Designing a minibinder for a RelE/ParE family toxin

The target is a type II toxin-antitoxin system RelE/ParE family toxin from Rhodobacterales.

Target sequence: MAEWRLTAGSRADLRDIWAYSYDQWGEARASSYLSELEERFERLARLPFRDWGDIRPGLRSSRAERHVVFWQFDAEGVPAIAAILHERMNFLDHLKQRMGPTPE

Starting binder sequence: DEEEDDEDLSAAEIVRRLARIARAFVASGKPPDRDERRFVDRQFDRLFENRGASSEARRLAFFLLYIFSSPDRERTRRDLRALLARLR

Structure prediction before any mutation:
């Protein structure tokens, strides 16, 4: 059983995180940082979390290094990562753009 | 597009194909084409679904995806050459 999975949005986030980290720190540190993020992903079901149910039922967040991982259990009970946002971002703006329907 | 075989690729086969794309870029300086980019994108998703995938395969995929977004190609080419030398 997989311990976690990405979504299209979080795969793009992870790609962007690596690219930014590579630009800033070089390959070795970018890869090490990514490994640290992945170690946190493996523990999402067992880690403390904040409830974001007002944005989407079941949505949670957990800290991972300098990022905050937004995730929820899928139908099989596996953490599905919806977004990986830098801790200094405006979470509400980014989450509403990604997760809220905007049928206006 | 001939994509049915992509779903059954082993981790080792993914690494071999990504490495081939990377070696071509290192040798020529020419970025991977659109079909190669699509392949890298698909395998990126698969690498996170496949528990047997090595960190080296993921690093290759990240490098190859980085090229497509306006990279410093000479720096990336140098670092990718070094990574490929370590994959033995």
């Amino acid at each position: 059983m997989a311990e976690w999975r990405l979504t299209a949005g979080s795969r793009a986030d992870l790609r962007d995180i690596w690219a930014y980290s590579y630009d800033q720190w070089g390959e070795a540190r970018a890869s090490s940082y990514l490994s640290e993020l992945e170690e946190r992903f493996e523990r999402l079901a067992r880690l403390p979390f904040r409830d974001w149910g007002d944005i989407r039922p079941g949505l949670r967040s957990s800290r991972a290094e300098r990022h905050v991982v937004f995730w929820q259990f899928d139908a099989e009970g596996v953490p599905a990562i919806a977004a990986i946002l830098h801790e200094r971002m405006n979470f509400l703006d980014h989450l509403k753009q990604r997760m809220g329907p905007t049928p206006e | 597009d001939e994509e049915e075989d992509d779903e059954d690729l082993s981790a080792a086969e993914i690494v071999r194909r990504l490495a081939r794309i990377a070696r071509a870029f290192v040798a020529s300086g020419k970025p991977p084409d659109r079909d190669e980019r699509r392949f890298v994108d698909r395998q990126f998703d698969r690498l996170f679904e496949n528990r047997g995938a090595s960190s080296e395969a993921r690093r290759l995929a990240f490098f190859l995806l980085y090229i497509f977004s306006s990279p410093d190609r000479e720096r990336t080419r140098r670092d990718l050459r070094a990574l490929l030398a370590r994959l033995r």

All structures here are computed models of the binder with its target, so every binding outcome is a prediction and not a measurement.

1. The first variant changes Arg51 to Phe in a loop of the binder, where the arginine only grazes the target's Met1 and Ala2. Affinity is expected to stay about the same. The new ring rests against Met1, but a contact with the very end of a chain, which is often mobile, probably adds little. The starting sequence remains the working design.

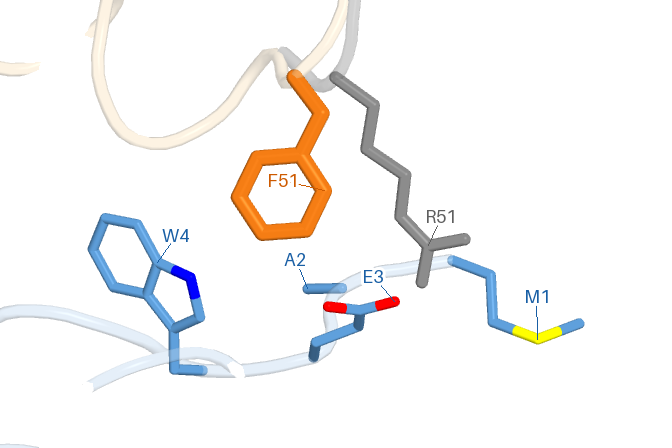
Arg51 to Phe near target Met1, Ala2 and Trp4, with the old side chain in gray, the new one in orange and target residues in blue. Throughout, dashed lines are the polar contacts of just the one model drawn; only those that persist from model to model count as bonds in the text.

2. In the binder's third helix, Tyr66 lies against target Trp18, Ala19, Tyr22 and Asp23 and hydrogen bonds to Asp23. Mutating Tyr66 to Leu is expected to reduce affinity. Leucine still reaches the first three residues but loses Asp23, and binder Phe62 slips off target Arg15. The site seems to favor a broad ring with a polar tip, so tyrosine stays.

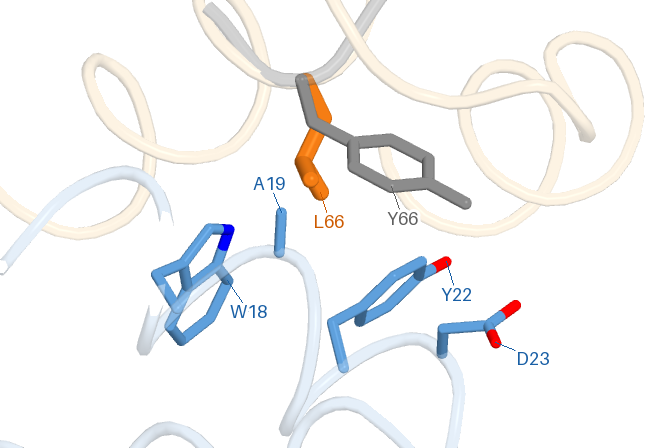
Tyr66 to Leu, with target Trp18, Ala19, Tyr22 and Asp23.

3. Asp79, in the binder's fourth helix, touches target Tyr22 and hydrogen bonds to it. The mutation Asp79 to Phe is expected to reduce affinity sharply, and it is dropped. The model no longer places the binder reliably, so no new contacts can be read. Plausibly, a bulky ring that cannot make the hydrogen bond is a poor neighbor for Tyr22 here.

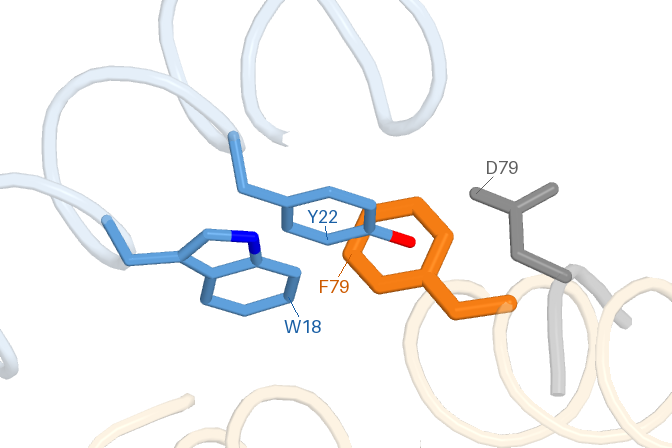
Asp79 to Phe, overlaid on the earlier design's pose, with target Trp18 and Tyr22.

4. Next comes Phe63 to Met in the third helix, where the phenylalanine meets target Trp18, Tyr22 and Glu27. This variant is expected to enhance affinity and becomes the working design. Methionine touches the same residues, so the contacts alone do not explain the gain. A slimmer side chain may fit more comfortably beside the target's two aromatic rings.

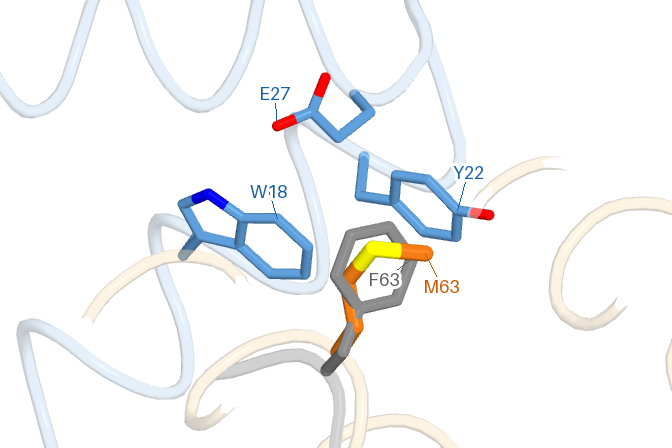
Phe63 to Met, with target Trp18, Tyr22 and Glu27.

5. The same position now goes from Met63 to Leu, the methionine having contacted target Trp18, Tyr22 and Glu27. The change is expected to enhance affinity further, and Leu63 is carried forward. Its partners are unchanged, and a salt bridge from binder Glu49 to target Arg11 even disappears. Leucine suits helices and has less flexibility to lose on binding than methionine, which may account for the advantage.

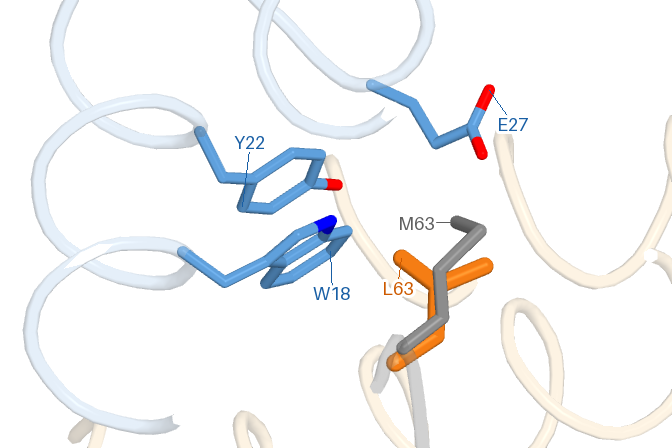
Met63 to Leu, with target Trp18, Tyr22 and Glu27.

6. The neighboring binder residue, Phe62, sits against target Arg15, Trp18 and Leu34. Changing Phe62 to Met is expected to reduce affinity. Methionine keeps Trp18 and Leu34 but loses Arg15, while binder Tyr66 picks up Trp18. The flat ring probably covers this largely hydrophobic patch better than a thin chain can, and it is retained.

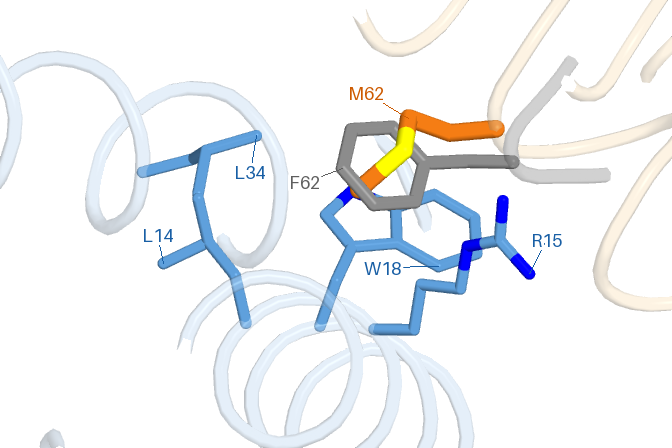
Phe62 to Met, with target Leu14, Arg15, Trp18 and Leu34.

7. In the fourth helix, binder Arg75 runs alongside target Tyr22 and hydrogen bonds to its backbone. With Arg75 to Lys, no real change in affinity is expected. Lysine reproduces both interactions, which suggests that either long, positively charged side chain can serve. The working design keeps arginine.

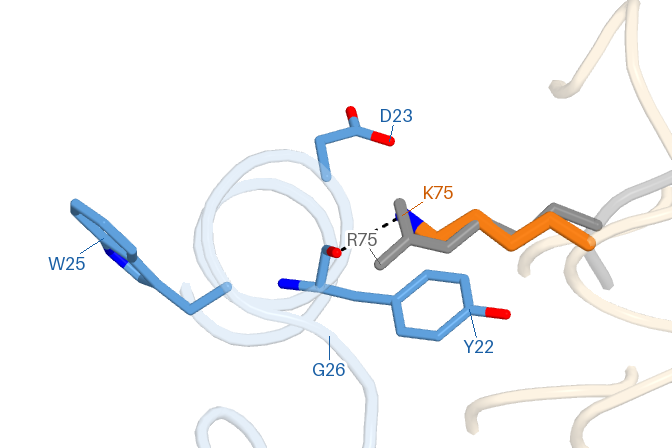
Arg75 to Lys, with target Tyr22, Asp23, Trp25 and Gly26.

8. This variant combines Phe44 to Tyr and Asp72 to Lys. Phe44, in the binder's second helix, leans on target Arg11 and Arg15, while Asp72 is a loop residue with no lasting target contact. Together the mutations are expected to enhance affinity, and both enter the working design. Tyr44 keeps the ring's contacts and adds hydrogen bonding to the backbone of Arg11 and Arg15. Lys72 stays clear of the target, and binder Arg58 gains contact with target Leu34. The new hydroxyl is a plausible cause, but the charge reversal could also matter, and neither mutation is tested alone.

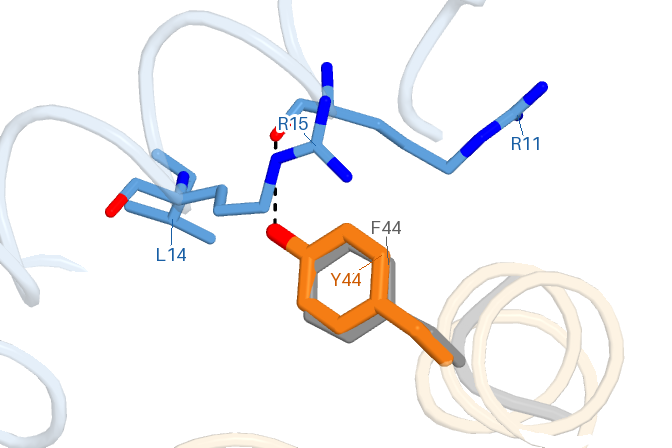
Phe44 to Tyr, with target Arg11, Leu14 and Arg15.

9. Leu65, in the binder's third helix, rests against target Arg15. For Leu65 to Ala, the expectation is a large reduction in affinity. Alanine hardly reaches Arg15, and binder Arg58 loses Leu34, although Tyr66 gains Trp18. An arginine has a nonpolar stem beneath its charged tip, and leucine probably helps to bury it. Leu65 stays.

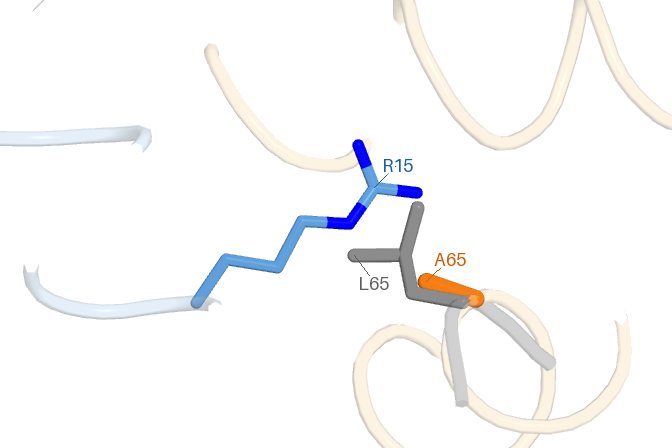
Leu65 to Ala, with target Arg15.

10. Here Phe62 to Leu is paired with Arg75 to Gln. In the working design, Phe62 touches target Trp18 and Leu34, and Arg75 lies along target Tyr22 and hydrogen bonds to the backbone of Tyr22 and Asp23. The pair is expected to reduce affinity and is set aside. Leu62 keeps only Trp18, and Gln75 merely brushes Tyr22. Binder Phe48 also shifts from target Trp4 and Leu6 toward Leu34. Both mutated positions lose contacts, so this variant cannot show which is responsible.

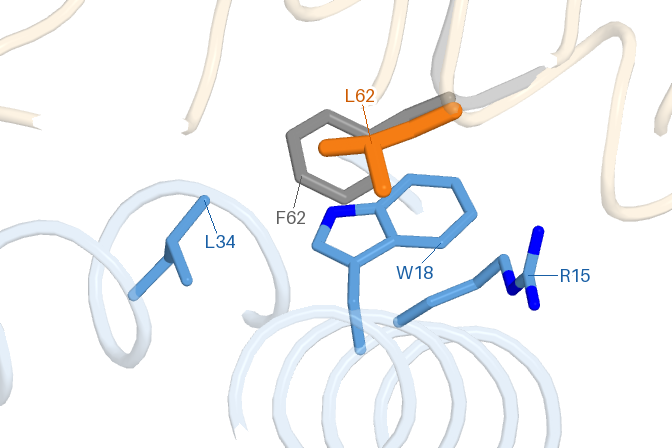
Phe62 to Leu, with target Arg15, Trp18 and Leu34.

11. Glu49, in the binder's second helix, has no persistent target contact in the working design. Mutating Glu49 to Ala is expected to reduce affinity greatly, so glutamate is kept. Alanine makes no contact either, while binder Phe62 gains Arg15 and Arg58 loses Leu34. These small shifts do not explain the result. The negative charge might help near target Arg11, its partner in an earlier model, but that is conjecture.

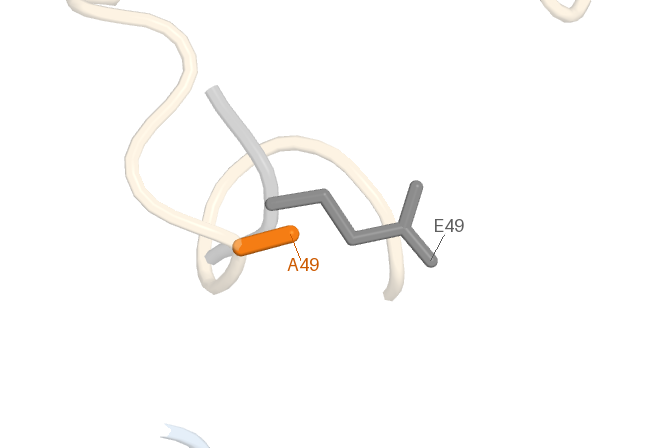
Glu49 to Ala, with no target residue close enough to be drawn.

12. Arg75 to Gln now appears alone, replacing the side chain that lies along target Tyr22 and bonds to the backbone of Tyr22 and Asp23. The variant is expected to reduce affinity and is not adopted. Glutamine makes only glancing contact with Tyr22, and a new salt bridge from binder Arg51 to target Glu42 does not compensate. Unlike lysine, it probably lacks the reach and charge to engage the backbone carbonyls at the end of this target helix. This mutation could account for the decline in variant 10, leaving the effect of Leu62 uncertain.

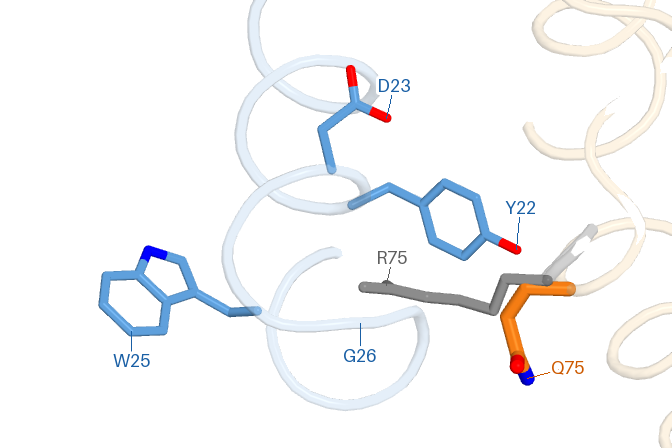
Arg75 to Gln, with target Tyr22, Asp23, Trp25 and Gly26.

13. Another variant takes Arg75 to Pro, again at the residue that engages target Tyr22 and Asp23. A steep reduction in affinity is expected, and arginine remains. Proline has no stable target contact, binder Arg59 loses its salt bridge to Glu27, and Tyr66 no longer rests against Asp23. Besides removing the long, charged side chain, proline may distort the fourth helix, which would explain why it fares worse than glutamine.

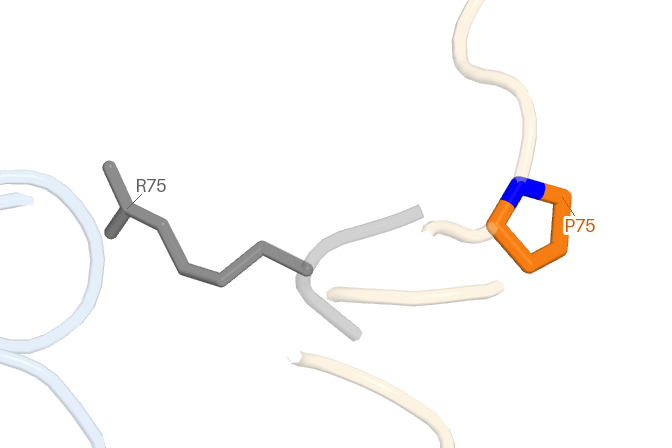
Arg75 to Pro, with the old binder overlaid on the new pose and no target residue close enough to be drawn.

14. Binder Leu63 contacts target Trp18 and Tyr22 in the working design. The mutation Leu63 to Ile, a swap between isomers, is expected to reduce affinity substantially. Isoleucine keeps Trp18 but loses Tyr22, and binder Arg75 loses its hydrogen bond to the Asp23 backbone. Branching next to the backbone probably puts the bulk in the wrong place, so being hydrophobic is not enough. Leucine is retained.

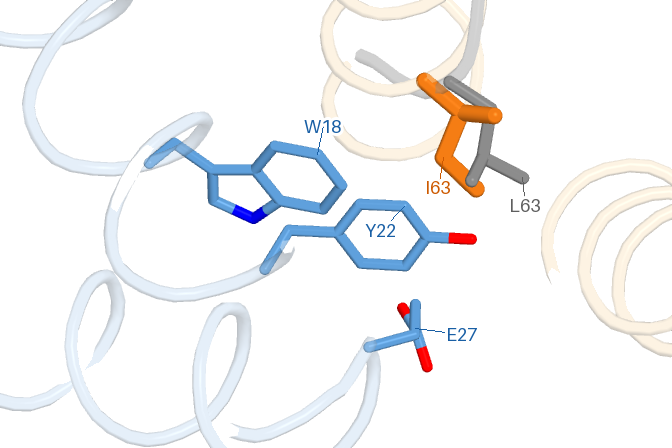
Leu63 to Ile, with target Trp18, Tyr22 and Glu27.

15. Binder Tyr66 now covers target Ala19, Tyr22 and Asp23 and hydrogen bonds to Asp23. Changing Tyr66 to Asn is expected to reduce affinity by a wide margin, and the change is discarded. Asparagine touches Trp18 and Tyr22 and hydrogen bonds to Trp18, but it loses Ala19 and Asp23. A new polar bond apparently cannot replace the surface that the ring covers.

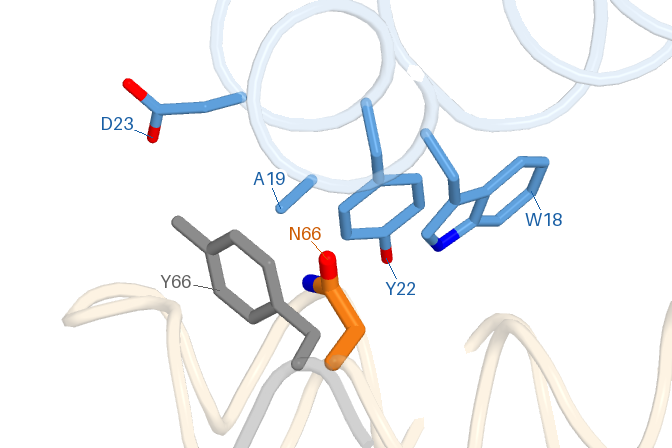
Tyr66 to Asn, with target Trp18, Ala19, Tyr22 and Asp23.

16. Tyr66 to Gln puts a longer amide in place of the same ring, with its contacts to target Ala19, Tyr22 and Asp23. This too is expected to reduce affinity markedly. Glutamine touches Trp18, Ala19 and Tyr22 and even preserves the hydrogen bond to Asp23, so that bond is not sufficient. Taken with leucine and asparagine, the result suggests that the rigid aromatic ring itself matters. Tyrosine stays.

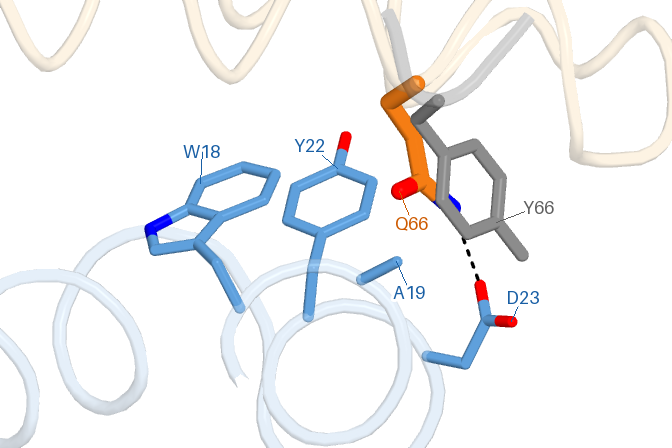
Tyr66 to Gln, with target Trp18, Ala19, Tyr22 and Asp23.

17. Two mutations come together, Phe48 to Leu and Asp79 to Asn. Phe48, in the binder's second helix, nestles among target Trp4, Leu6, Arg11 and Leu14. Asp79 hydrogen bonds to target Tyr22 and sits near the like charge of Glu27. The combination is expected to reduce affinity strongly, and neither mutation is kept. Leu48 retains only Leu6 and Leu14, and binder Tyr44 loses its packing against Arg11. Asn79 keeps the hydrogen bond and removes the like-charge pairing. The less completely filled site at 48 is a plausible cause, but the two effects cannot be separated.

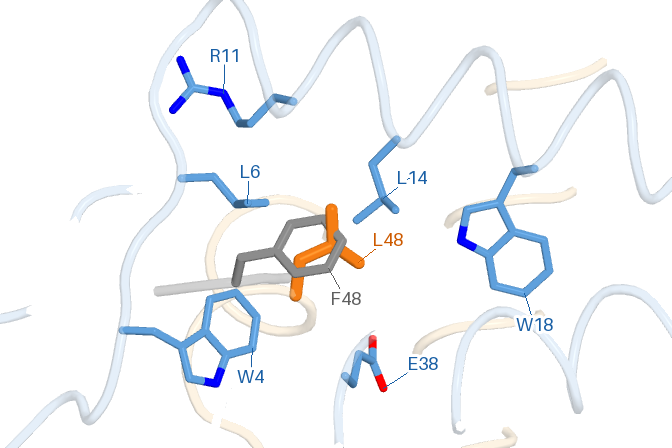
Phe48 to Leu, with target Trp4, Leu6, Arg11 and Leu14.

18. Leu63 to Asn replaces the binder residue beside target Trp18 and Tyr22 with a polar one of similar shape. Affinity is expected to be much reduced, and leucine remains. Asparagine touches Trp18 and hydrogen bonds to Glu27, but as with isoleucine, the Tyr22 contact and the bond from binder Arg75 to the Asp23 backbone are lost. The site appears to favor a nonpolar side chain that reaches both rings.

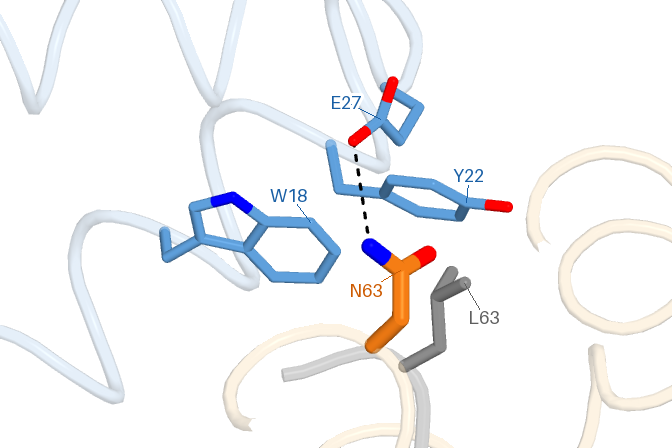
Leu63 to Asn, with target Trp18, Tyr22 and Glu27.

19. Arg59, in the binder's third helix, forms a salt bridge with target Glu27. The mutation Arg59 to Val is expected to reduce affinity and is not carried forward. Valine still touches Glu27 but cannot pair with its charge, which is the likely cost. Binder Arg58 also loses Leu34, although that happens in so many variants that it says little about this one.

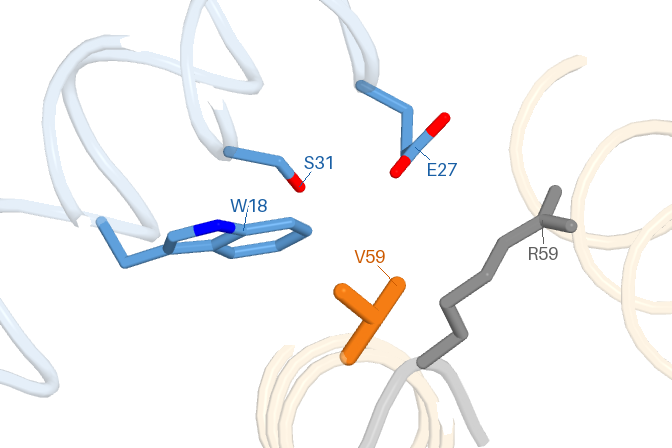
Arg59 to Val, with target Trp18, Glu27 and Ser31.

The best design overall is variant 8, which differs from the start by Phe44 to Tyr, Phe63 to Leu and Asp72 to Lys. Its interface is modeled with confidence, and it is expected to have greatly enhanced affinity relative to the starting binder.

Final binder sequence: DEEEDDEDLSAAEIVRRLARIARAFVASGKPPDRDERRFVDRQYDRLFENRGASSEARRLAFLLLYIFSSPKRERTRRDLRALLARLR

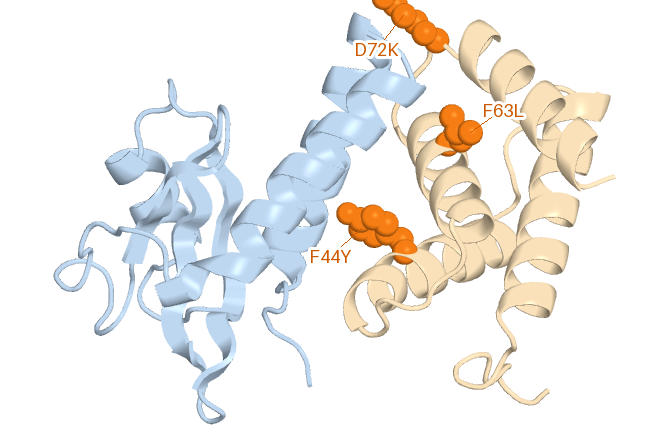
The whole final complex, with the target in pale blue, the binder in pale orange and the side chains that differ from the start as orange spheres.

For this target, the predictions favor closely fitted side chains around its Trp18 and Tyr22. On the binder, that means phenylalanine at 62, leucine at 63 and tyrosine at 66, with leucine at 65 covering target Arg15. Position 75 favors a long positive side chain, arginine or lysine, that reaches the backbone of target Tyr22, while aspartate at 79 hydrogen bonds to that same tyrosine.

In the binder's second helix, the favored design has Tyr44 against target Arg11 and Arg15, and Phe48 in the patch around target Trp4, Leu6 and Leu14, though both positions are tested only in paired mutations. Complementary charges surround these contacts: binder Arg59 pairs with target Glu27, and the untested Arg58, Asp45 and Asp41 pair with target Glu38, Arg11 and Arg15, respectively. Binder Glu49 is worth keeping even without a steady partner.

The predictions disfavor giving up the rings at 62 and 66, shrinking Leu65, placing isoleucine or asparagine at 63, removing the charge at 49, 59 or 75, and putting a bulky ring at 79. Where a new hydrogen bond comes at the price of well-fitted packing, they favor keeping the packing.